# Minibinder mutations against a MarR family regulator

The target is a MarR family transcriptional regulator from Pseudomonadota.

Target sequence: MPDPQPTLGFVLNDVARFLRRRFEQNARASGLELTRAQWQALAWLSRGEGLQQNQLADQLEVEPITLARLLDRLQAQGLIERRRHPTDRRAWQLFLTPAAHPIVARMHEIGDRTRQEALAGLGDEERAVLLRSLSLMRKNLIAACERPPEAVPSEDRDPENTPLRRRA

Starting binder sequence: MSEFKKILKTGLSIVSNQAYYKDDESLKDIIEILEKALKSKKPDPKKVFKDVAELLPDDSPARRFLKGLLEYFKEKYEESNGKED

Here is the predicted structure of the unmutated complex.
């Protein structure tokens, strides 16, 4: 009977869940009193300011109304500001304030502790390979998501054919 | 780990995430400076702060957060440890 093997996707998702849980435990032990949603929003914004609100909703995989409430709380705490998009006046861009500097620094310190706990038992070379492999997987999946799914586009590859216009 | 080394590690984490998602060549130069300082037995904090500041010119709104963060770390280091350099 072959040894059972978890699928890669299940393992990755499970690791991500426990990284978030452990980060929250370490954050509470350090006296930082932000919700999970607030941590995640600040983490995304620290990777690149100027995100539009809809882009952040996509990244956090939350409904727009849920994000709006979160952003109102962060703004009330003085951690973000909204600016009108320079070319689309109906859009808002999101920026971290200087008050967020110590928070983001502390988040990264807590994150480093959490990552070191997760990586226990792995040497430096194993850790480098792991990060490199995951980064390649991310690049491959980003590219794949920009392509149409297989099969139907491949069937009509002859440029001499005049495609018929059809509606499903 | 010394207080400056903790600052270097945190700064490297933040800049590395931005570089990974933005593919910005000047961030790669900053990363190199931080990595060398972190591996050094006797890093020079004043030189590190100066070299990083010179790679963050005043002309870009995208650099505003990193400039603010650099100043935050300079102040934090000076409050803790004027003598560790």
């Amino acid at each position: 009977m072959p040894d059972p093997q978890p699928t890669l996707g299940f393992v990755l998702n499970d690791v991500a869940r426990f990284l978030r849980r452990r980060f929250e435990q370490n954050a509470r032990a350090s006296g930082l009193e932000l919700t999970r949603a607030q941590w995640q929003a600040l983490a995304w914004l620290s990777r690149g300011e100027g995100l539009q609100q809809n882009q952040l909703a996509d990244q956090l995989e939350v409904e727009p109304i849920t994000l709006a409430r979160l952003l109102d709380r962060l703004q009330a705490q003085g951690l973000i500001e909204r600016r009108r998009h320079p070319t689309d006046r109906r859009a808002w861009q999101l920026f971290l304030t200087p008050a967020a500097h110590p928070i983001v620094a502390r988040m990264h310190e807590i994150g480093d502790r959490t990552r070191q706990e997760a990586l226990a038992g792995l040497g430096d070379e194993e850790r480098a390979v792991l990060l490199r492999s995951l980064s390649l997987m991310r690049k491959n999946l980003i590219a794949a998501c920009e392509r149409p799914p297989e099969a139907v586009p491949s069937e009509d590859r002859d440029p001499e054919n005049t495609p018929l216009r059809r509606r499903a | 780990m010394s207080e400056f080394k903790k600052i270097l590690k945190t700064g490297l984490s933040i800049v590395s995430n931005q570089a990974y998602y933005k593919d910005d060549e000047s961030l790669k130069d900053i990363i190199e400076i931080l990595e060398k300082a972190l591996k050094s037995k006797k890093p020079d904090p004043k030189k590190v702060f100066k070299d990083v500041a010179e790679l963050l010119p005043d002309d870009s709104p995208a650099r505003r957060f990193l400039k603010g963060l650099l100043e935050y770390f300079k102040e934090k280091y000076e409050e803790s440890n004027g003598k560790e350099d």

All structures and binding outcomes here are computed predictions, with no experiment behind them.

Trial 1. If we introduce tyrosine in place of the binder's Ile14 and aspartate in place of its Phe65, the prediction is much looser binding. Ile14, in helix 1, packs against target Val104 and His108, while Phe65, in helix 4, lies against target Glu49, Leu96, His101 and Val104. The variant cannot be placed reliably, so its contacts are unknown. A negative charge beside Glu49 and nonpolar side chains is a plausible cause, as is crowding by the tyrosine. The starting design remains the template.

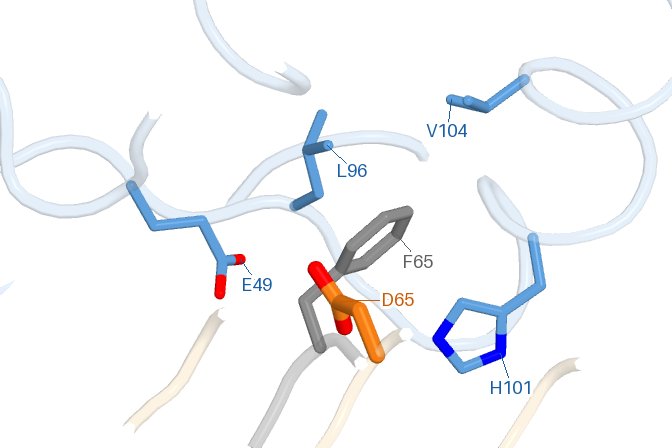
Aspartate in place of Phe65, overlaid on the earlier pose near Glu49, Leu96, His101 and Val104, with the old side chain gray, the new one orange and target residues blue. Each close-up shows one of several predicted models, with close polar atoms joined by dashes; only those that persist from model to model count as bonds in the text.

Trial 2. With methionine in place of Ile14 and phenylalanine in place of Asn17, the variant is predicted to bind about as strongly as the template. Met14 keeps the isoleucine's partners and adds target Ala105. Phe17 rests on target Ala43, Arg47 and His108, where the asparagine only grazed the last two. Binder Pro61 and Ala62 also gain contacts, but Phe65 loses target Glu49 and Val104, which may offset the gains. Neither mutation is kept.

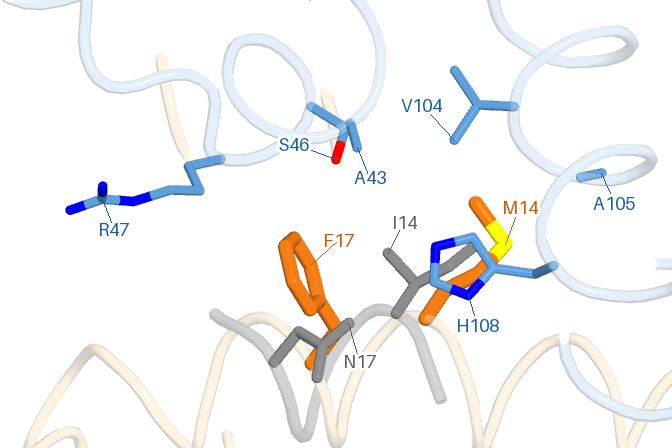
Methionine in place of Ile14 and phenylalanine in place of Asn17, with target Ala43, Arg47, Val104 and His108.

Trial 3. Valine in place of Gln18, together with phenylalanine in place of Leu69, makes the binder superior to the template in predicted binding. Val18 gives up a hydrogen bond to the backbone of target Ser46 but still leans on Arg47. In helix 4, Phe69 reaches target Val104 as well as His101, the leucine's partner, although binder Ile14 loses Val104 and Phe65 loses His101. The larger ring may cover this patch better, but the pair is not tested separately. Both mutations enter the template.

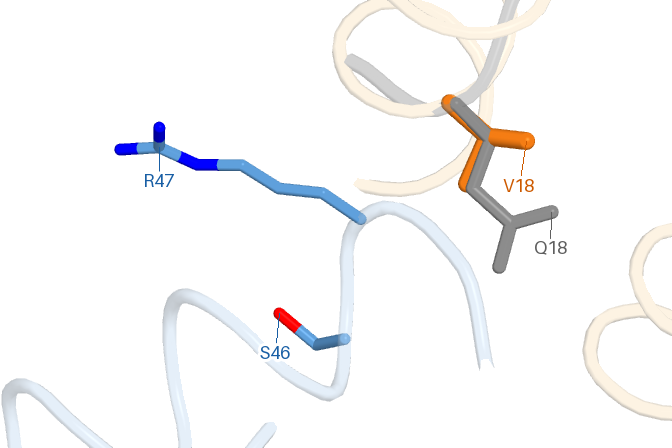
Valine in place of Gln18, with target Ser46 and Arg47.

Trial 4. As far as predicted binding goes, tyrosine in place of Asn17 is beneficial. The asparagine hardly reaches target His108. The tyrosine packs against target Ala43, Ser46, Arg47 and His108 and forms a hydrogen bond to the Ala43 backbone. It seems to fill underused space between two target helices, pairing a broad ring with a polar tip. Tyr17 is carried forward.

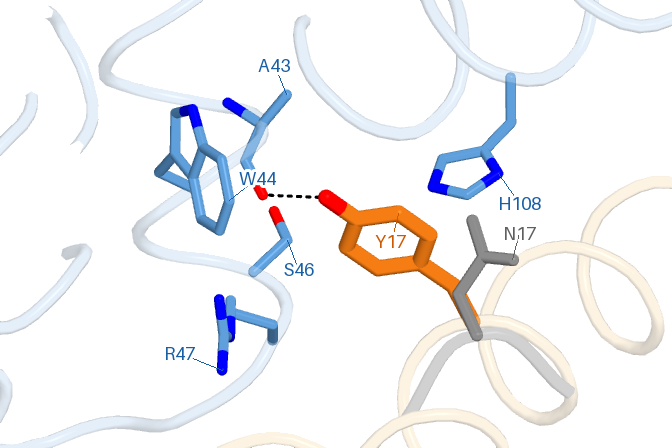
Tyrosine in place of Asn17, with target Ala43, Ser46, Arg47 and His108.

Trial 5. After valine in place of Phe69 and glutamate in place of Lys76, the binder shows a loss in predicted affinity. Phe69 spans target His101, Val104 and Ala105 in the template, whereas valine retains only His101. Glu76 cannot form the lysine's salt bridge with target Glu109. Binder Phe65 picks up His101 and Val104, apparently without making up the difference. Either mutation could be responsible, and the template stands.

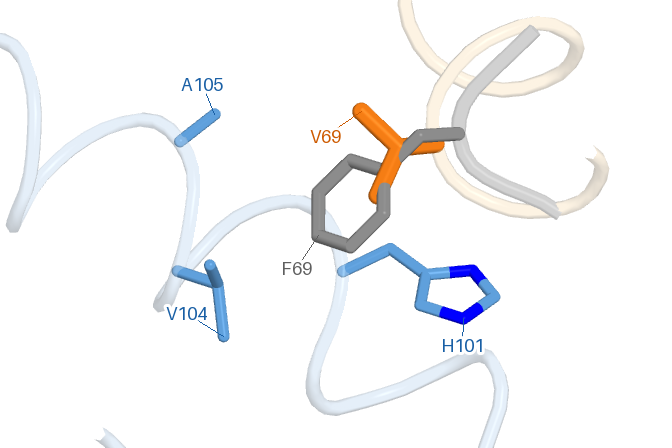
Valine in place of Phe69, with target His101, Val104 and Ala105.

Trial 6. If we introduce methionine in place of Thr10 and threonine in place of Phe69, we see looser modelled binding. Thr10 sits against target Ala105 and Glu109, but the methionine only brushes Ala105. Thr69 trades the ring's packing for hydrogen bonds to target His101, and the salt bridge between binder Lys76 and target Glu109 disappears. The new hydrogen bonds seem not to repay these losses. Both mutations are dropped.

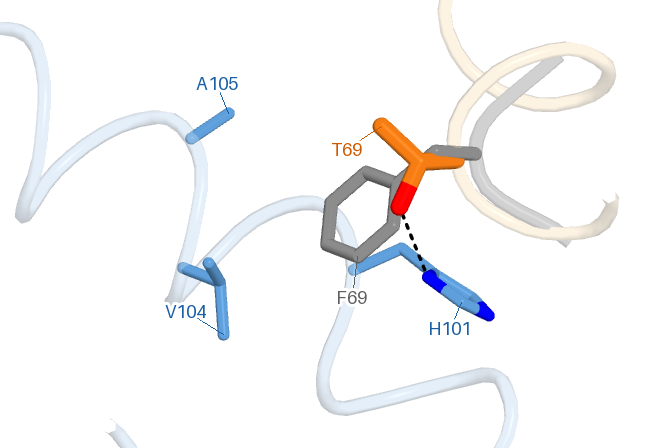
Threonine in place of Phe69, with target His101, Val104 and Ala105.

Trial 7. The variant with asparagine in place of Lys22 and methionine in place of Phe65 is predicted to bind more strongly than the template. Lys22, in the loop after helix 1, makes only glancing contact with target Arg47, while Asn22 forms a hydrogen bond to its backbone. Met65 keeps the phenylalanine's current partners, target Ser46 and Leu96, and adds Gly48 and Glu49. A flexible chain may follow this target loop better than a rigid ring, though either mutation could account for the gain. Both join the template.

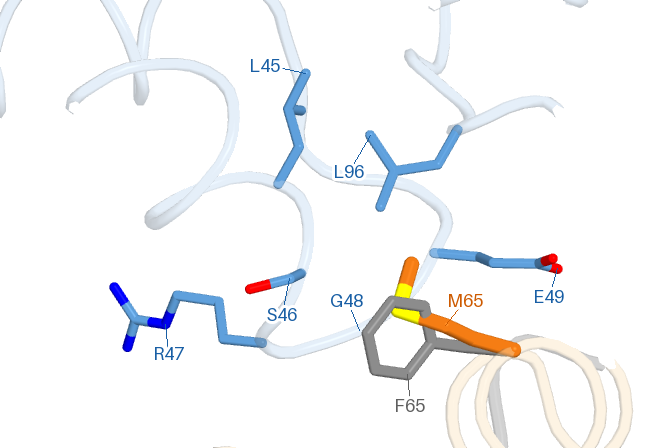
Methionine in place of Phe65, with target Ser46, Gly48, Glu49 and Leu96.

Trial 8. Phenylalanine in place of Tyr17, with leucine in place of Met65, leaves the binder inferior to the template in predicted binding. Phe17 preserves the ring's packing and adds target Ser46, but has no hydroxyl to offer the Ala43 backbone. The shorter, branched Leu65 holds target Ser46 and Gly48 while losing Glu49 and Leu96. Both losses are plausible contributors, and the template is unchanged.

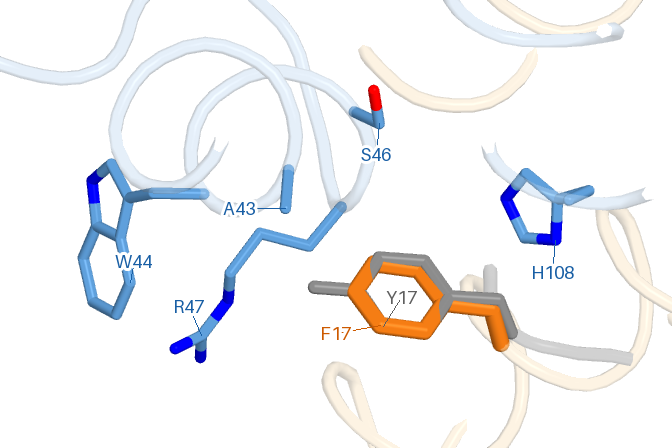
Phenylalanine in place of Tyr17, with target Ala43, Ser46, Arg47 and His108.

Trial 9. For predicted binding, glutamine in place of Tyr21 is roughly neutral. Like the tyrosine, Gln21 lies against target Arg47, and its backbone adds a hydrogen bond to that residue. Binder Tyr17 meanwhile loses its Arg47 contact. Position 21 appears not to need a ring, but Tyr21 stays.

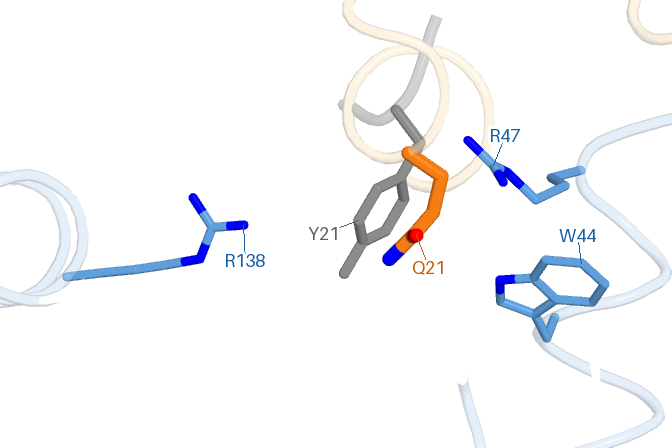
Glutamine in place of Tyr21, with target Trp44, Arg47 and Arg138.

Trial 10. With glutamate in place of Tyr21 and valine in place of Asn22, the binder shows a large loss in predicted affinity. Glu21 still packs on target Arg47 and adds a salt bridge to it. Val22 loses the hydrogen bond to the Arg47 backbone and finds no lasting partner. Valine may also suit the binder's loop poorly, but the contacts alone do not explain so large a drop. Neither mutation is adopted.

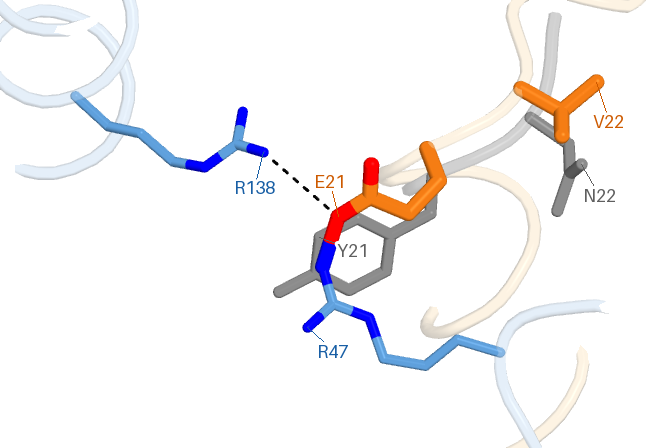
Glutamate in place of Tyr21 and valine in place of Asn22, with target Arg47 and Arg138.

Trial 11. If we introduce methionine in place of Tyr20 and tyrosine in place of Phe73, predicted binding holds about steady. Tyr20 only skims target Ser135 and Arg138, while Met20 packs on Arg138 and bonds to it through its own backbone. Tyr73 largely loses the phenylalanine's contact with target Ala105. The effects may cancel, or both may be small. The template is retained.

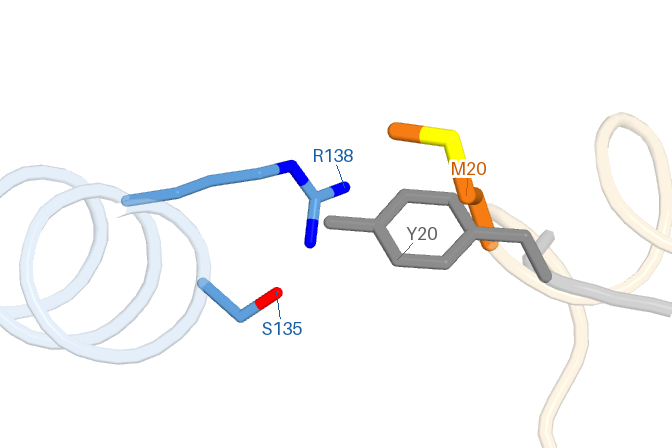
Methionine in place of Tyr20, with target Ser135 and Arg138.

Trial 12. The variant with histidine in place of Phe69 is expected to bind less strongly than the template. His69 keeps contact with target His101 and Val104 and adds a hydrogen bond to His101, while binder Met65 loses target Gly48. This lone mutation suggests that a large nonpolar ring suits the site better than a polar one, consistent with the valine and threonine trials. Phe69 stays.

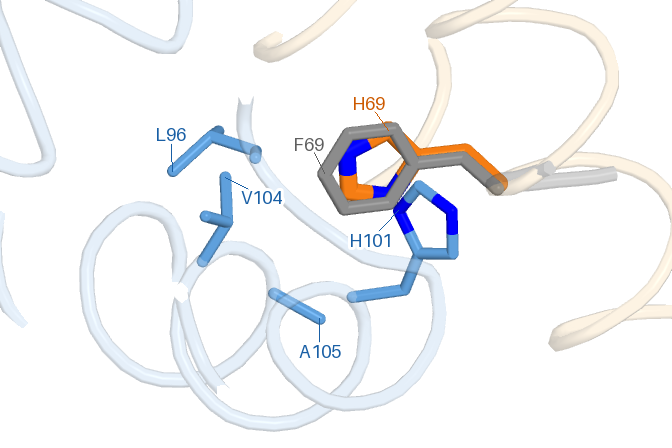
Histidine in place of Phe69, with target Leu96, His101, Val104 and Ala105.

Trial 13. Phenylalanine in place of Tyr72 leaves the binder on par with the template in modelled binding. Both rings, in helix 4, rest on target His101 and Pro102, so the hydroxyl seems to contribute little. Tyr72 is kept.

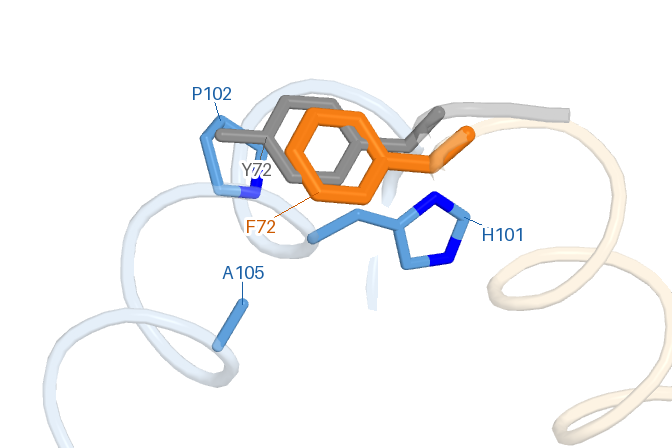
Phenylalanine in place of Tyr72, with target His101, Pro102 and Ala105.

Trial 14. Asparagine in place of Arg64, combined with serine in place of Tyr72, is strongly detrimental to predicted binding. The arginine's salt bridge with target Glu49 dwindles to a faint contact, and the small serine scarcely reaches target His101 and Pro102. Helix 4 probably loses its grip at both sites, though their shares are unknown. The template keeps both residues.

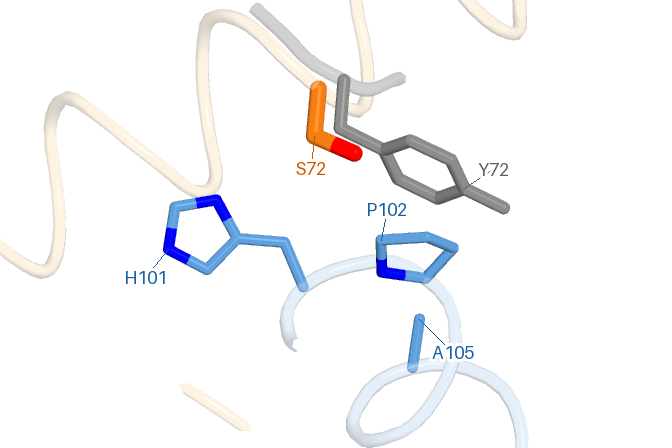
Serine in place of Tyr72, with target His101, Pro102 and Ala105.

Trial 15. After phenylalanine in place of both Tyr17 and Met65, the binder shows a large loss in predicted affinity, and no dependable pose emerges. Phe17 cannot make the tyrosine's hydrogen bond to target Ala43, and Phe65 may fit the Gly48 loop less well than methionine. However, the same pair of rings is tolerated in trial 2, so the surrounding sequence probably matters, and the size of the loss is unexplained. Neither mutation is kept.

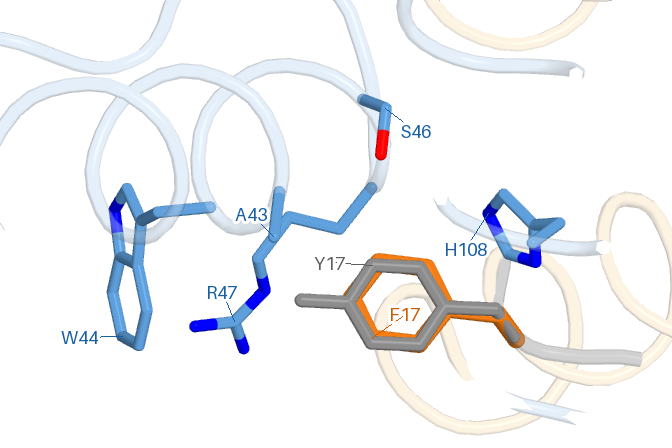
Phenylalanine in place of Tyr17, overlaid on the earlier pose near target Ala43, Ser46, Arg47 and His108.

The best design is the template from trial 7, which carries Tyr17, Val18, Asn22, Met65 and Phe69. It has a confidently modelled interface and is predicted to bind far better than the starting design.

Final binder sequence: MSEFKKILKTGLSIVSYVAYYNDDESLKDIIEILEKALKSKKPDPKKVFKDVAELLPDDSPARRMLKGFLEYFKEKYEESNGKED

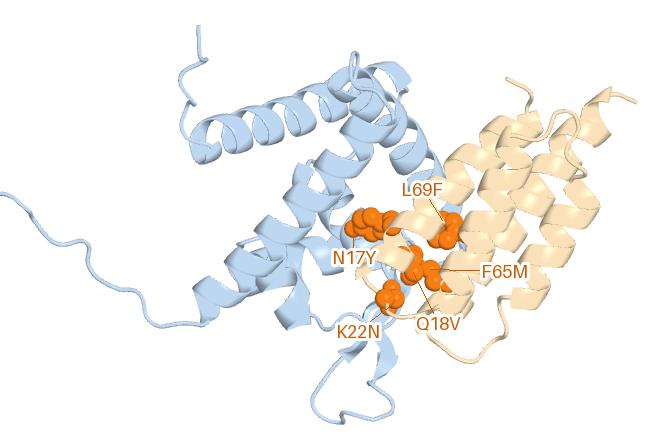
The final complex, with the target pale blue, the binder pale orange and side chains that differ from the start as orange spheres.

Against this target, the predictions favor tyrosine at binder position 17, packed among target Ala43, Arg47 and His108 and bonded to the Ala43 backbone. In helix 4 they favor a large nonpolar ring at 69 over target His101 and Val104, and either tyrosine or phenylalanine at 72 over His101 and Pro102. With less certainty, since these are tested only in pairs, they favor flexible methionine at 65, asparagine at 22 for the target's Arg47 backbone, and arginine at 64 opposite target Glu49. Binder Lys9, Thr10, Ser13, Ile14 and Phe73 complete the interface along the target helix running from Ala105 to Arg115, while positions 20 and 21 allow some variation.

The predictions disfavor small or polar residues at 69 and, as part of paired mutations, aspartate at 65, serine at 72 and valine at 22. An added hydrogen bond or salt bridge does not guarantee better predicted binding, especially when it costs existing packing or a backbone contact.